# Designing a nanobody against a heavy metal transporter

Our target is a heavy metal transporter from Mycoplasmatota, possibly just one domain of it.

Target sequence: MKLIKYKMTGLTCEGCTCGHCGQPILIYLKCMDGILKVTPDFEEDMVLIEYDQDVISPKAIVDLVKNRGYSIDEI

Starting nanobody, numbered sequentially along the chain: QVQLQESGGGLVQAGGSLRLSCAASGTFSGIIFMGWYRQAPGKERELVAGINSNGDAAYADSVKGRFTISRDNAKNTVYLQMNSLKPEDTAVYYCAVDVLPDRDGYREYVYWGQGTQVTVSS

Here is the predicted structure of the unmutated complex.
């Protein structure tokens, strides 16, 4: 198990730090094999992911999130 | 390559039920996500429900308590049981299946079904 932090644009709605605009991508991540925990930081547009490196790689996570139309970069 | 076969849509009166199915077949190293999206006319496609291979499921707030996602790993099939349907559930429903990239690099990460119309009349 490993931890990785991503900058992810679109977790917050315009003009607030609430997380409802990011709910679809957070639900998607929580339902992905190899993802153990997803901890958003809505104030910083960041997400901390605990993942099983034997199941999924950081590159696969990035590619799959980008395929869903979200901006994502490793910090 | 992955082929998706969706079924189960149609026309139903408000308060009714439908069950959608989506079977994945073909060549892939592993399925890491199965889920359902929907798109109403003039709207963005939205996530309805997702499920991992352990059976951990999550739902959009708009369907929680009414829809149930399930998965048969032996058949690579995902289901959406839709109960207490409302006119606002009217949309084209799309199955989505994510696979791990294979080593030859020719495969897409995400596969989408062709879509199944669900229409809920009042």
């Amino acid at each position: 198990m490993k931890l990785i932090k991503y900058k992810m644009t679109g977790l917050t709605c315009e003009g607030c730090t609430c997380g409802h605009c990011g709910q679809p991508i957070l639900i998607y991540l929580k339902c992905m094999d190899g993802i153990l925990k997803v901890t958003p930081d809505f104030e910083e547009d960041m997400v901390l992911i605990e993942y099983d490196q034997d199941v999924i790689s950081p590159k696969a996570i990035v590619d799959l999130v980008k395929n869903r139309g979200y901006s994502i970069d490793e910090i | 390559q992955v082929q998706l076969q969706e079924s189960g849509g149609g026309l139903v009166q408000a308060g009714g039920s439908l069950r959608l199915s989506c079977a994945a077949s073909g060549t892939f190293s592993g399925i890491i996500f199965m889920g359902w999206y929907r798109q109403a006319p003039g709207k963005e496609r939205e996530l309805v429900a997702g499920i991992n291979s352990n059976g951990d499921a999550a739902y959009a707030d708009s369907v929680k308590g009414r829809f149930t996602i399930s998965r048969d790993n032996a058949k690579n099939t995902v289901y959406l049981q839709m109960n207490s349907l409302k006119p606002e559930d009217t949309a084209v429903y799309y199955c989505a299946v994510d696979v791990l990239p294979d080593r030859d690099g020719y495969r897409e990460y995400v596969y989408w079904g062709q879509g199944t119309q669900v229409t809920v009349s009042s």

Every structure and outcome here comes from computational prediction of the interface, and none is measured.

## CDR1, CDR2 and the surface around target Asp33

We begin with Ser53→Tyr in the binder's CDR2, and predicted affinity is essentially unchanged. Serine hydrogen-bonds to target Asp33 through both its backbone and its side chain. Tyrosine keeps only the backbone bond, which suggests that the serine hydroxyl is dispensable. The starting design remains our parent, the best design so far and the basis of the next trial.

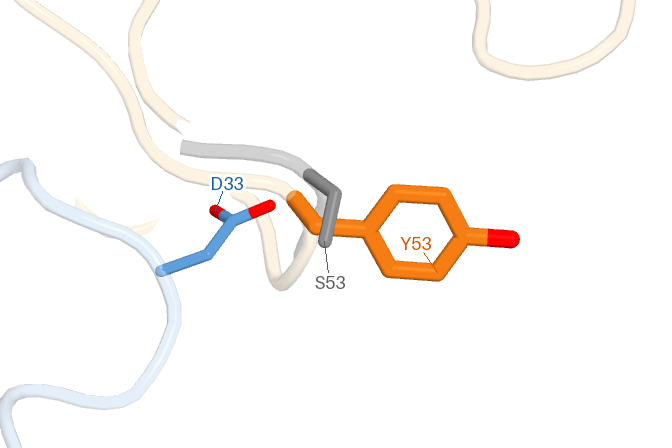
Ser53→Tyr beside target Asp33, with the old side chain gray, the new one orange and the target blue. Here and below, any dashes link polar atoms that lie close in one sampled model; the text goes by what most predictions agree on, which may be fewer bonds.

Next is Phe33→Asn in CDR1, which ranks far lower. The parent's ring rests against target Tyr28 and Cys31, while the variant cannot be placed reliably on the target. A small polar amide is presumably a poor substitute for that broad hydrophobic face.

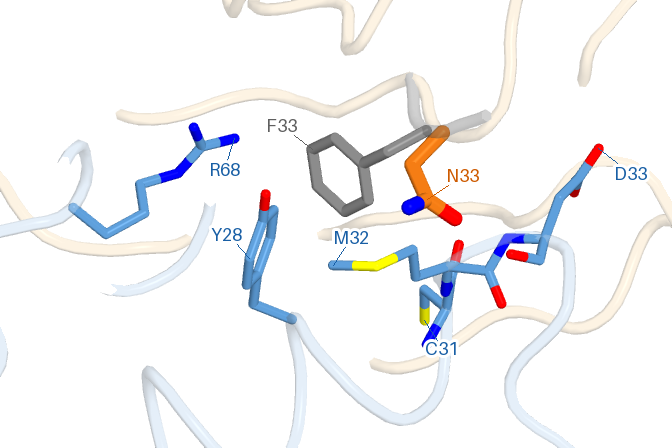
Phe33→Asn laid onto the parent's pose, near target Tyr28, Cys31 and Met32.

One position back, Ile32→Phe sends computed binding sharply down. Isoleucine sits against target Met32, Asp33 and Leu64, and its backbone pairs with that of Asp33. We have no dependable structure for the variant, but a rigid ring may fit badly where the two backbones come so close.

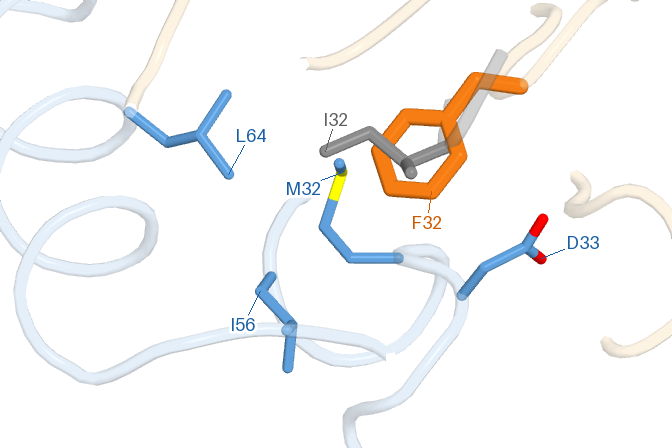
Ile32→Phe among target Met32, Asp33, Ile56 and Leu64.

Now take a combination, Phe33→Trp/Asn52→Tyr/Asp56→Ile/Val110→Arg: it is predicted to be severely damaging. The model finds no convincing complex. Larger rings at 33 and 52 could crowd target Cys31, and arginine at 110 would bring positive charge near target Arg68, but we cannot separate these effects.

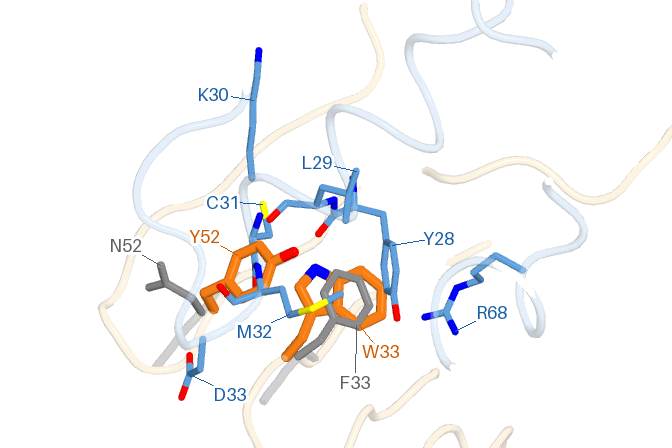
Asn52→Tyr and Phe33→Trp laid onto the parent's pose, near target Tyr28, Cys31 and Asp33.

With Phe33→Tyr/Ile51→Phe/Tyr59→Asp/Asp98→Gly, the nanobody is far less likely to bind, by the model. In the parent, Asp98 of CDR3 hydrogen-bonds to target Tyr28 and forms a salt bridge with target Arg68. Glycine has no side chain for either job. That is one plausible cause among several, since the variant's placement is unresolved.

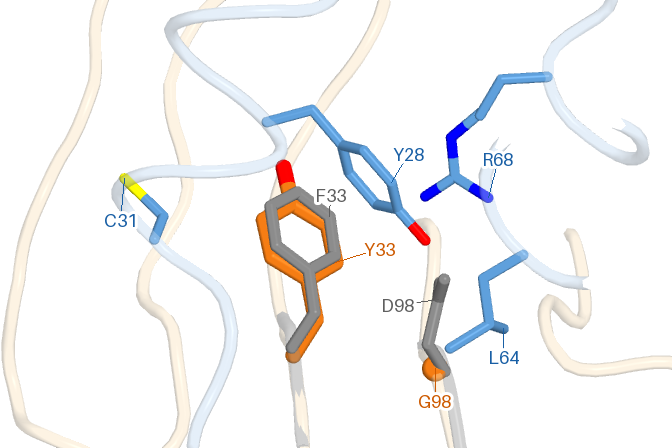
Phe33→Tyr and Asp98→Gly laid onto the parent's pose, with target Tyr28, Cys31, Leu64 and Arg68.

Back in CDR1, Ile32→Leu ranks higher. Leucine preserves the backbone pairing with target Asp33, although isoleucine's packing against target Met32, Asp33 and Leu64 drops away. The contacts therefore don't explain the gain. Moving the branch point away from the backbone may ease the fit. We carry Leu32 forward in the new parent.

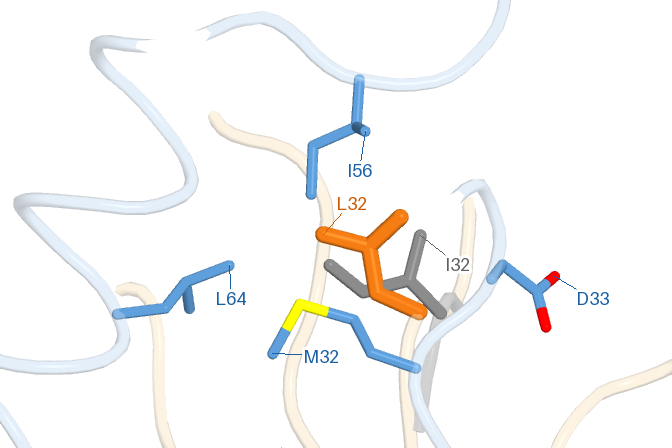
Ile32→Leu among target Met32, Asp33, Ile56 and Leu64.

## CDR3 and the edges of the interface

Moving to CDR3, Tyr106→Glu/Val110→Asp is predicted to be tolerated, with no real gain. Neither residue at 106 holds a steady contact. At 110, valine simply leans on target Asn67, whereas aspartate adds a hydrogen bond to it and a salt bridge to target Arg68. The cost of taking a charge out of water may offset those bonds, or the other mutation may. The parent stays.

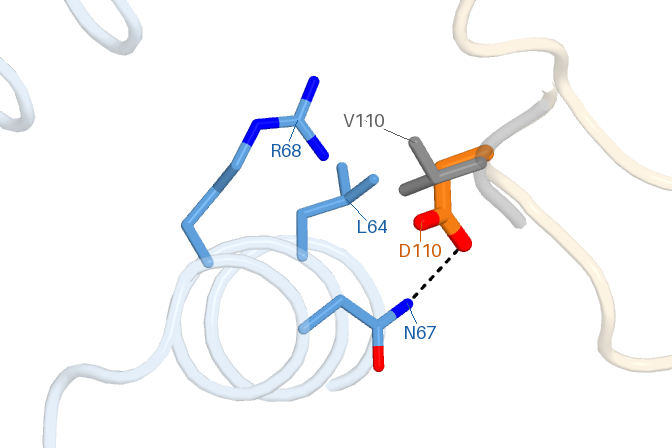
Val110→Asp near target Leu64, Asn67 and Arg68.

For Phe33→Tyr/Ser53→Asp/Asp98→Ser/Tyr109→Phe, predicted affinity is much lower. No trustworthy complex emerges, so we reason from the parent. Ser98 cannot form the salt bridge to target Arg68, Phe109 lacks the hydroxyl that bonds to target Asp63, and Asp53 would face a like charge in target Asp33. Any of these could contribute, as could the extra hydroxyl at 33.

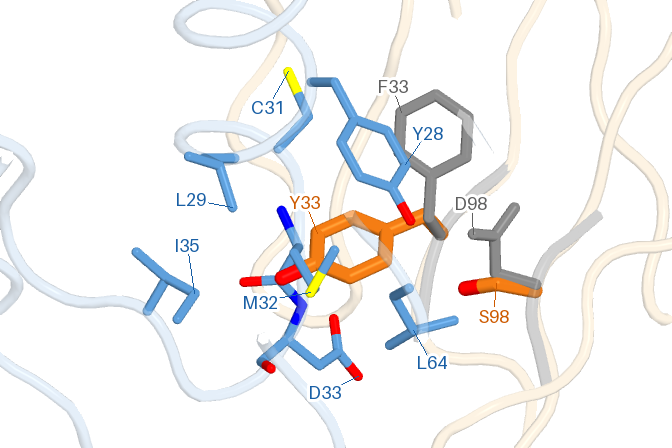
Phe33→Tyr and Asp98→Ser laid onto the parent's pose, near target Tyr28, Cys31, Met32 and Leu64.

The next trial, Gly30→Arg/Gly105→Leu/Glu108→Phe/Val110→Asp, is predicted to be advantageous. Positions 30, 105 and 108 have no lasting hold on the target in the parent. Now Arg30 forms a salt bridge with target Asp33 and touches target Val55. Leu105 lies against target Asp54 and Val55, with its backbone bonded to target Ser57, and Phe108 covers target Asp63, Leu64 and Asn67.

Asp110 again bonds to target Asn67 and Arg68. Nearby, binder Tyr106 gains contact with target Lys59, while binder Tyr109 gives up its packing on target Asp63 and Leu64. A broader hydrophobic footprint for CDR3 is a reasonable explanation, though no single mutation can take the credit. All four enter the parent.

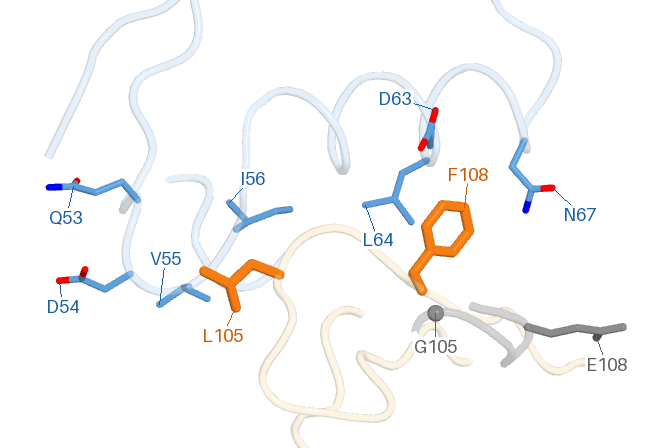
Gly105→Leu and Glu108→Phe, with the old binder laid onto the new pose, near target Asp54, Val55, Asp63, Leu64 and Asn67.

With Tyr59→Ser/Leu100→Ala, computed binding goes up. Both original side chains only graze the target, Tyr59 at Gln23 and Ile27, and Leu100 at Val55. Their replacements touch even less. Elsewhere, the backbone of binder Asp61 gains a hydrogen bond to target Gln23, and Leu105 reaches target Ile56 and pairs backbones with target Ser57. Arg30 loses its salt bridge.

Perhaps trimming marginal side chains lets the nanobody settle differently, though we cannot say which mutation matters. We keep both in the parent.

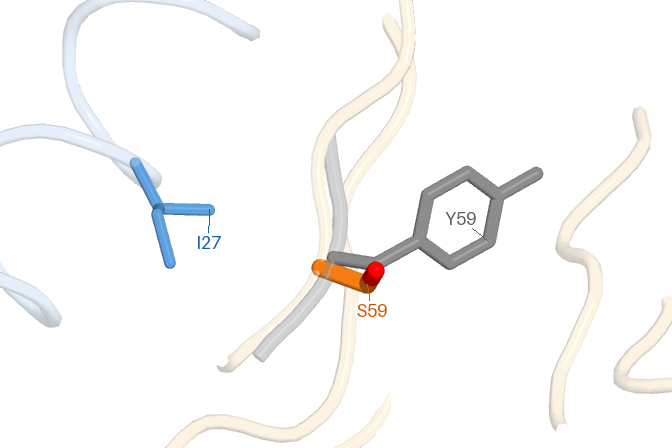
Tyr59→Ser beside target Ile27.

What about Arg30→Trp/Asn52→Val/Asp56→Leu/Phe108→Tyr? It ranks far below the parent, and its position on the target is uncertain. The mutations disturb several places at once: Arg30's hydrogen bond to the backbone of target Val55, Asn52's contact with target Cys31, and Phe108's seat on the target helix. Extra hydrophobic character is evidently no guarantee of a better prediction.

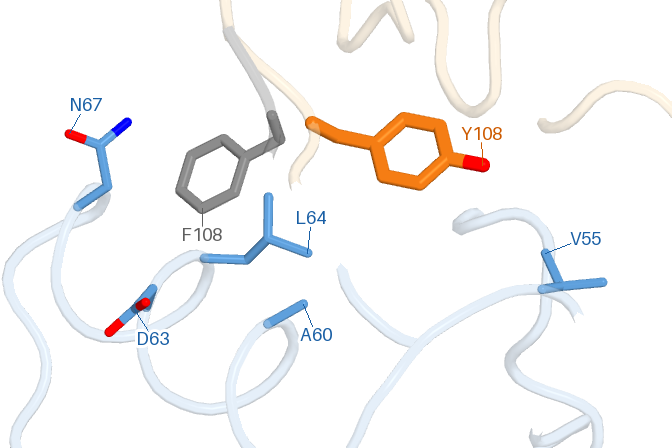
Phe108→Tyr laid onto the parent's pose, near target Asp63, Leu64 and Asn67.

## Around target Tyr28 and Arg68

Predicted affinity for Leu32→Tyr/Asp98→Tyr/Leu105→Glu/Tyr106→Phe is far lower. Here we do have a structure to read. Tyr32 reaches further than leucine, to target Val55 and Ile56. Tyr98 still touches target Tyr28, but loses the hydrogen bond to it and the salt bridge to target Arg68.

Meanwhile, Glu105 and Phe106 all but let go of the target stretch from Asp54 to Lys59, possibly because target Asp54 repels the glutamate. The added contacts at 32 apparently cannot make up for what CDR3 loses.

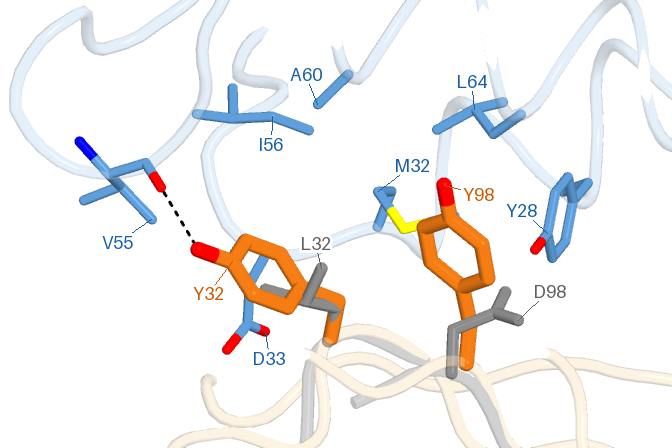
Leu32→Tyr and Asp98→Tyr among target Tyr28, Met32, Asp33, Val55, Ile56 and Leu64.

On its own, Phe33→Leu is predicted to be highly damaging. Leucine touches the same target residues as phenylalanine, namely Tyr28, Cys31 and Met32. The surroundings shift, however: binder Tyr37, Leu47 and Ala58 lose their packing against target Arg68, Pro24 and Ile27, respectively. We can infer that the ring's shape helps to seat the wider interface.

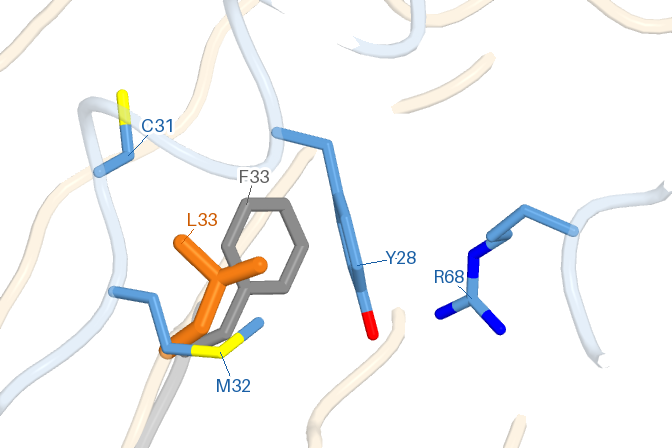
Phe33→Leu with target Tyr28, Cys31, Met32 and Arg68.

Combining Leu32→Ile/Asp98→Arg/Phe108→Lys/Asp110→Tyr makes binding much less likely, by the model. No reliable arrangement is found. Both aspartates that pair with target Arg68 are gone, and CDR3 gains positive charges, one of them in place of the ring on target Leu64. Charge mismatch is a plausible reading, although this trial doesn't isolate it.

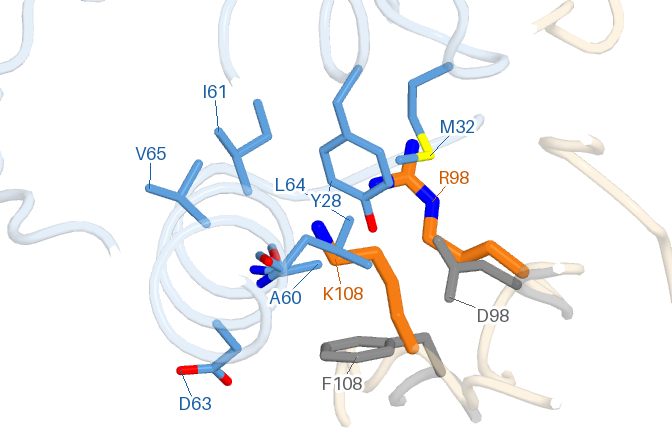
Asp98→Arg and Phe108→Lys laid onto the parent's pose, near target Tyr28, Asp63 and Leu64.

The single mutation Asp98→Ser ranks lower. Serine still hydrogen-bonds to target Tyr28, but the packing against that ring and the salt bridge to target Arg68 disappear. Binder Tyr37 also stops leaning on that arginine. A hydrogen bond alone seems to do only part of aspartate's job, which fits the poor results of combinations carrying glycine, serine, tyrosine or arginine here.

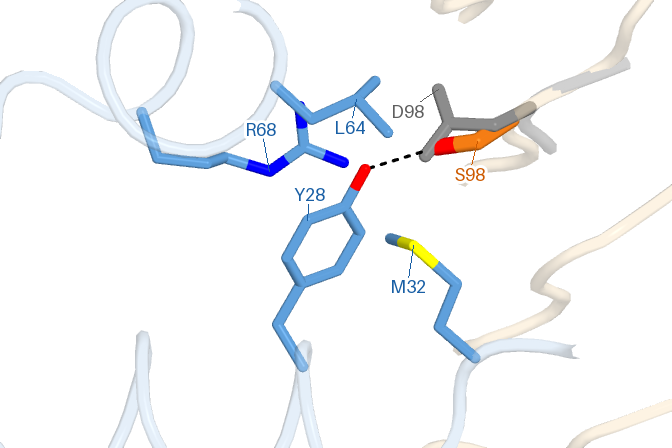
Asp98→Ser with target Tyr28, Met32, Leu64 and Arg68.

When we make Phe33→Met, computed binding falls steeply. Methionine keeps the contacts with target Tyr28, Cys31 and Met32, yet binder Tyr37 and Leu47 again lose their packing against target Arg68 and Pro24. Set beside asparagine and leucine, this suggests a need for phenylalanine's flat, rigid shape. Tyrosine and tryptophan appear only in combinations that rank far lower, so we have no evidence that another ring would serve.

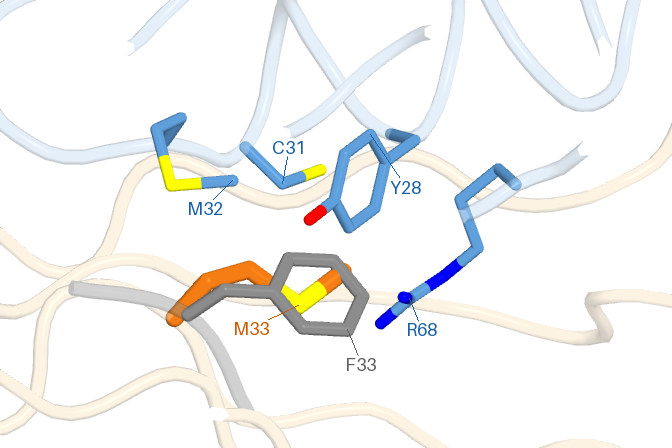
Phe33→Met with target Tyr28, Cys31, Met32 and Arg68.

## The flanks of CDR1 and CDR2

Consider Arg30→Trp/Ile51→Met/Asp56→Leu/Ala57→Val, for which predicted affinity is much lower. In the parent, the three CDR2 residues just brush target Cys31, and Arg30 bonds to the backbone of target Val55. The model cannot dock the variant with any certainty, and these light contacts don't explain so large a drop.

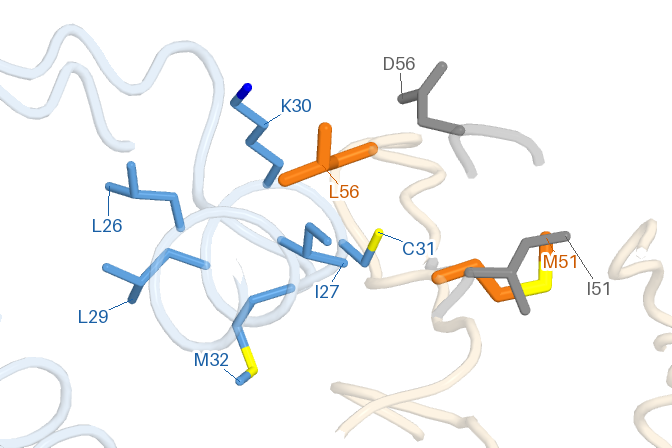
Asp56→Leu and Ile51→Met laid onto the parent's pose, near target Ile27, Lys30 and Cys31.

The set Arg30→Ile/Ile31→Asp/Ser53→Thr/Asp104→Phe ranks far lower. Thr53 preserves serine's hydrogen bonds to target Asp33, and positions 31 and 104 stay at the fringe. Ile30 loses the bond to target Val55, while binder Phe33, Tyr37 and Leu105 each shed some packing. Asp31 also brings a negative charge near target Asp33. The loss may reflect several of these disturbances together.

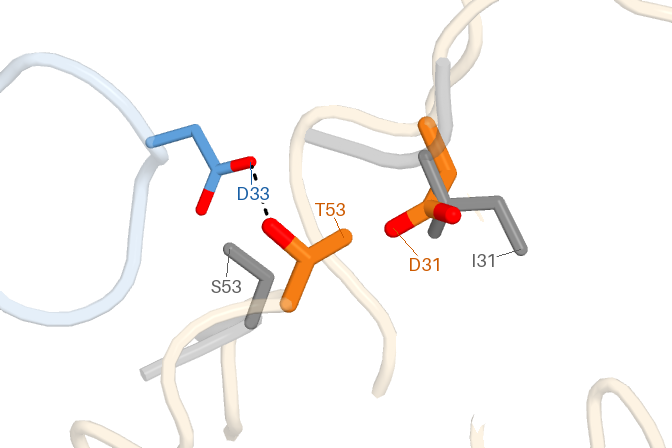
Ser53→Thr and Ile31→Asp beside target Asp33.

## The whole interface

The best design is the parent that emerges from the Tyr59→Ser/Leu100→Ala trial. It carries Gly30→Arg/Ile32→Leu/Tyr59→Ser/Leu100→Ala/Gly105→Leu/Glu108→Phe/Val110→Asp, ranks far above the starting nanobody, and has a confidently predicted interface.

Its sequence: QVQLQESGGGLVQAGGSLRLSCAASGTFSRILFMGWYRQAPGKERELVAGINSNGDAASADSVKGRFTISRDNAKNTVYLQMNSLKPEDTAVYYCAVDVAPDRDLYRFYDYWGQGTQVTVSS

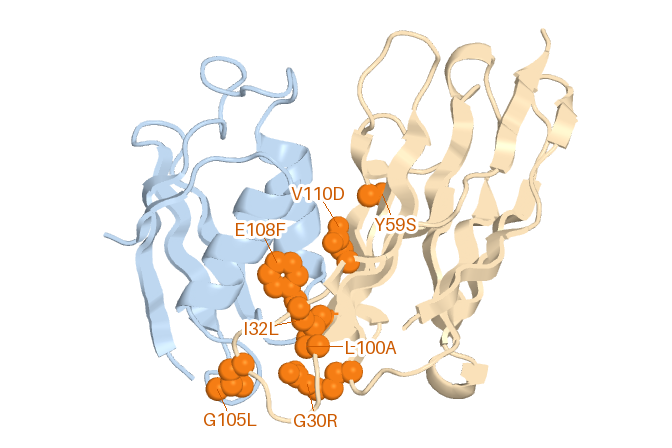
The final complex, with the target pale blue, the binder pale orange and side chains that differ from the start as orange spheres.

So what does this target want from a binder? At the centre, the predictions favor phenylalanine at 33, against target Tyr28, Cys31 and Met32, and aspartate at 98, linking target Tyr28 and Arg68. At 32 they favor leucine, with its backbone paired to target Asp33. These preferences have the firmest support, because single mutations test them.

Around that centre, the evidence comes from combinations. The predictions favor leucine at 105 on the target loop from Asp54 to Ser57, phenylalanine at 108 on the helix around target Leu64, arginine at 30, and small side chains at 59 and 100. Aspartate at 110 complements target Asn67 and Arg68, though it has no demonstrated benefit of its own. The modelled interface also uses the framework, with Tyr37 and Trp112 at target Arg68, Leu47 on target Pro24, Ile27 and Tyr28, and Asp61 at target Gln23.

The predictions argue against replacing Phe33, even with another hydrophobic residue, against an aromatic ring at 32, and against removing the negative charge at 98. They favor keeping that closely fitted centre while CDR3 extends its hold on the neighboring loop and helix.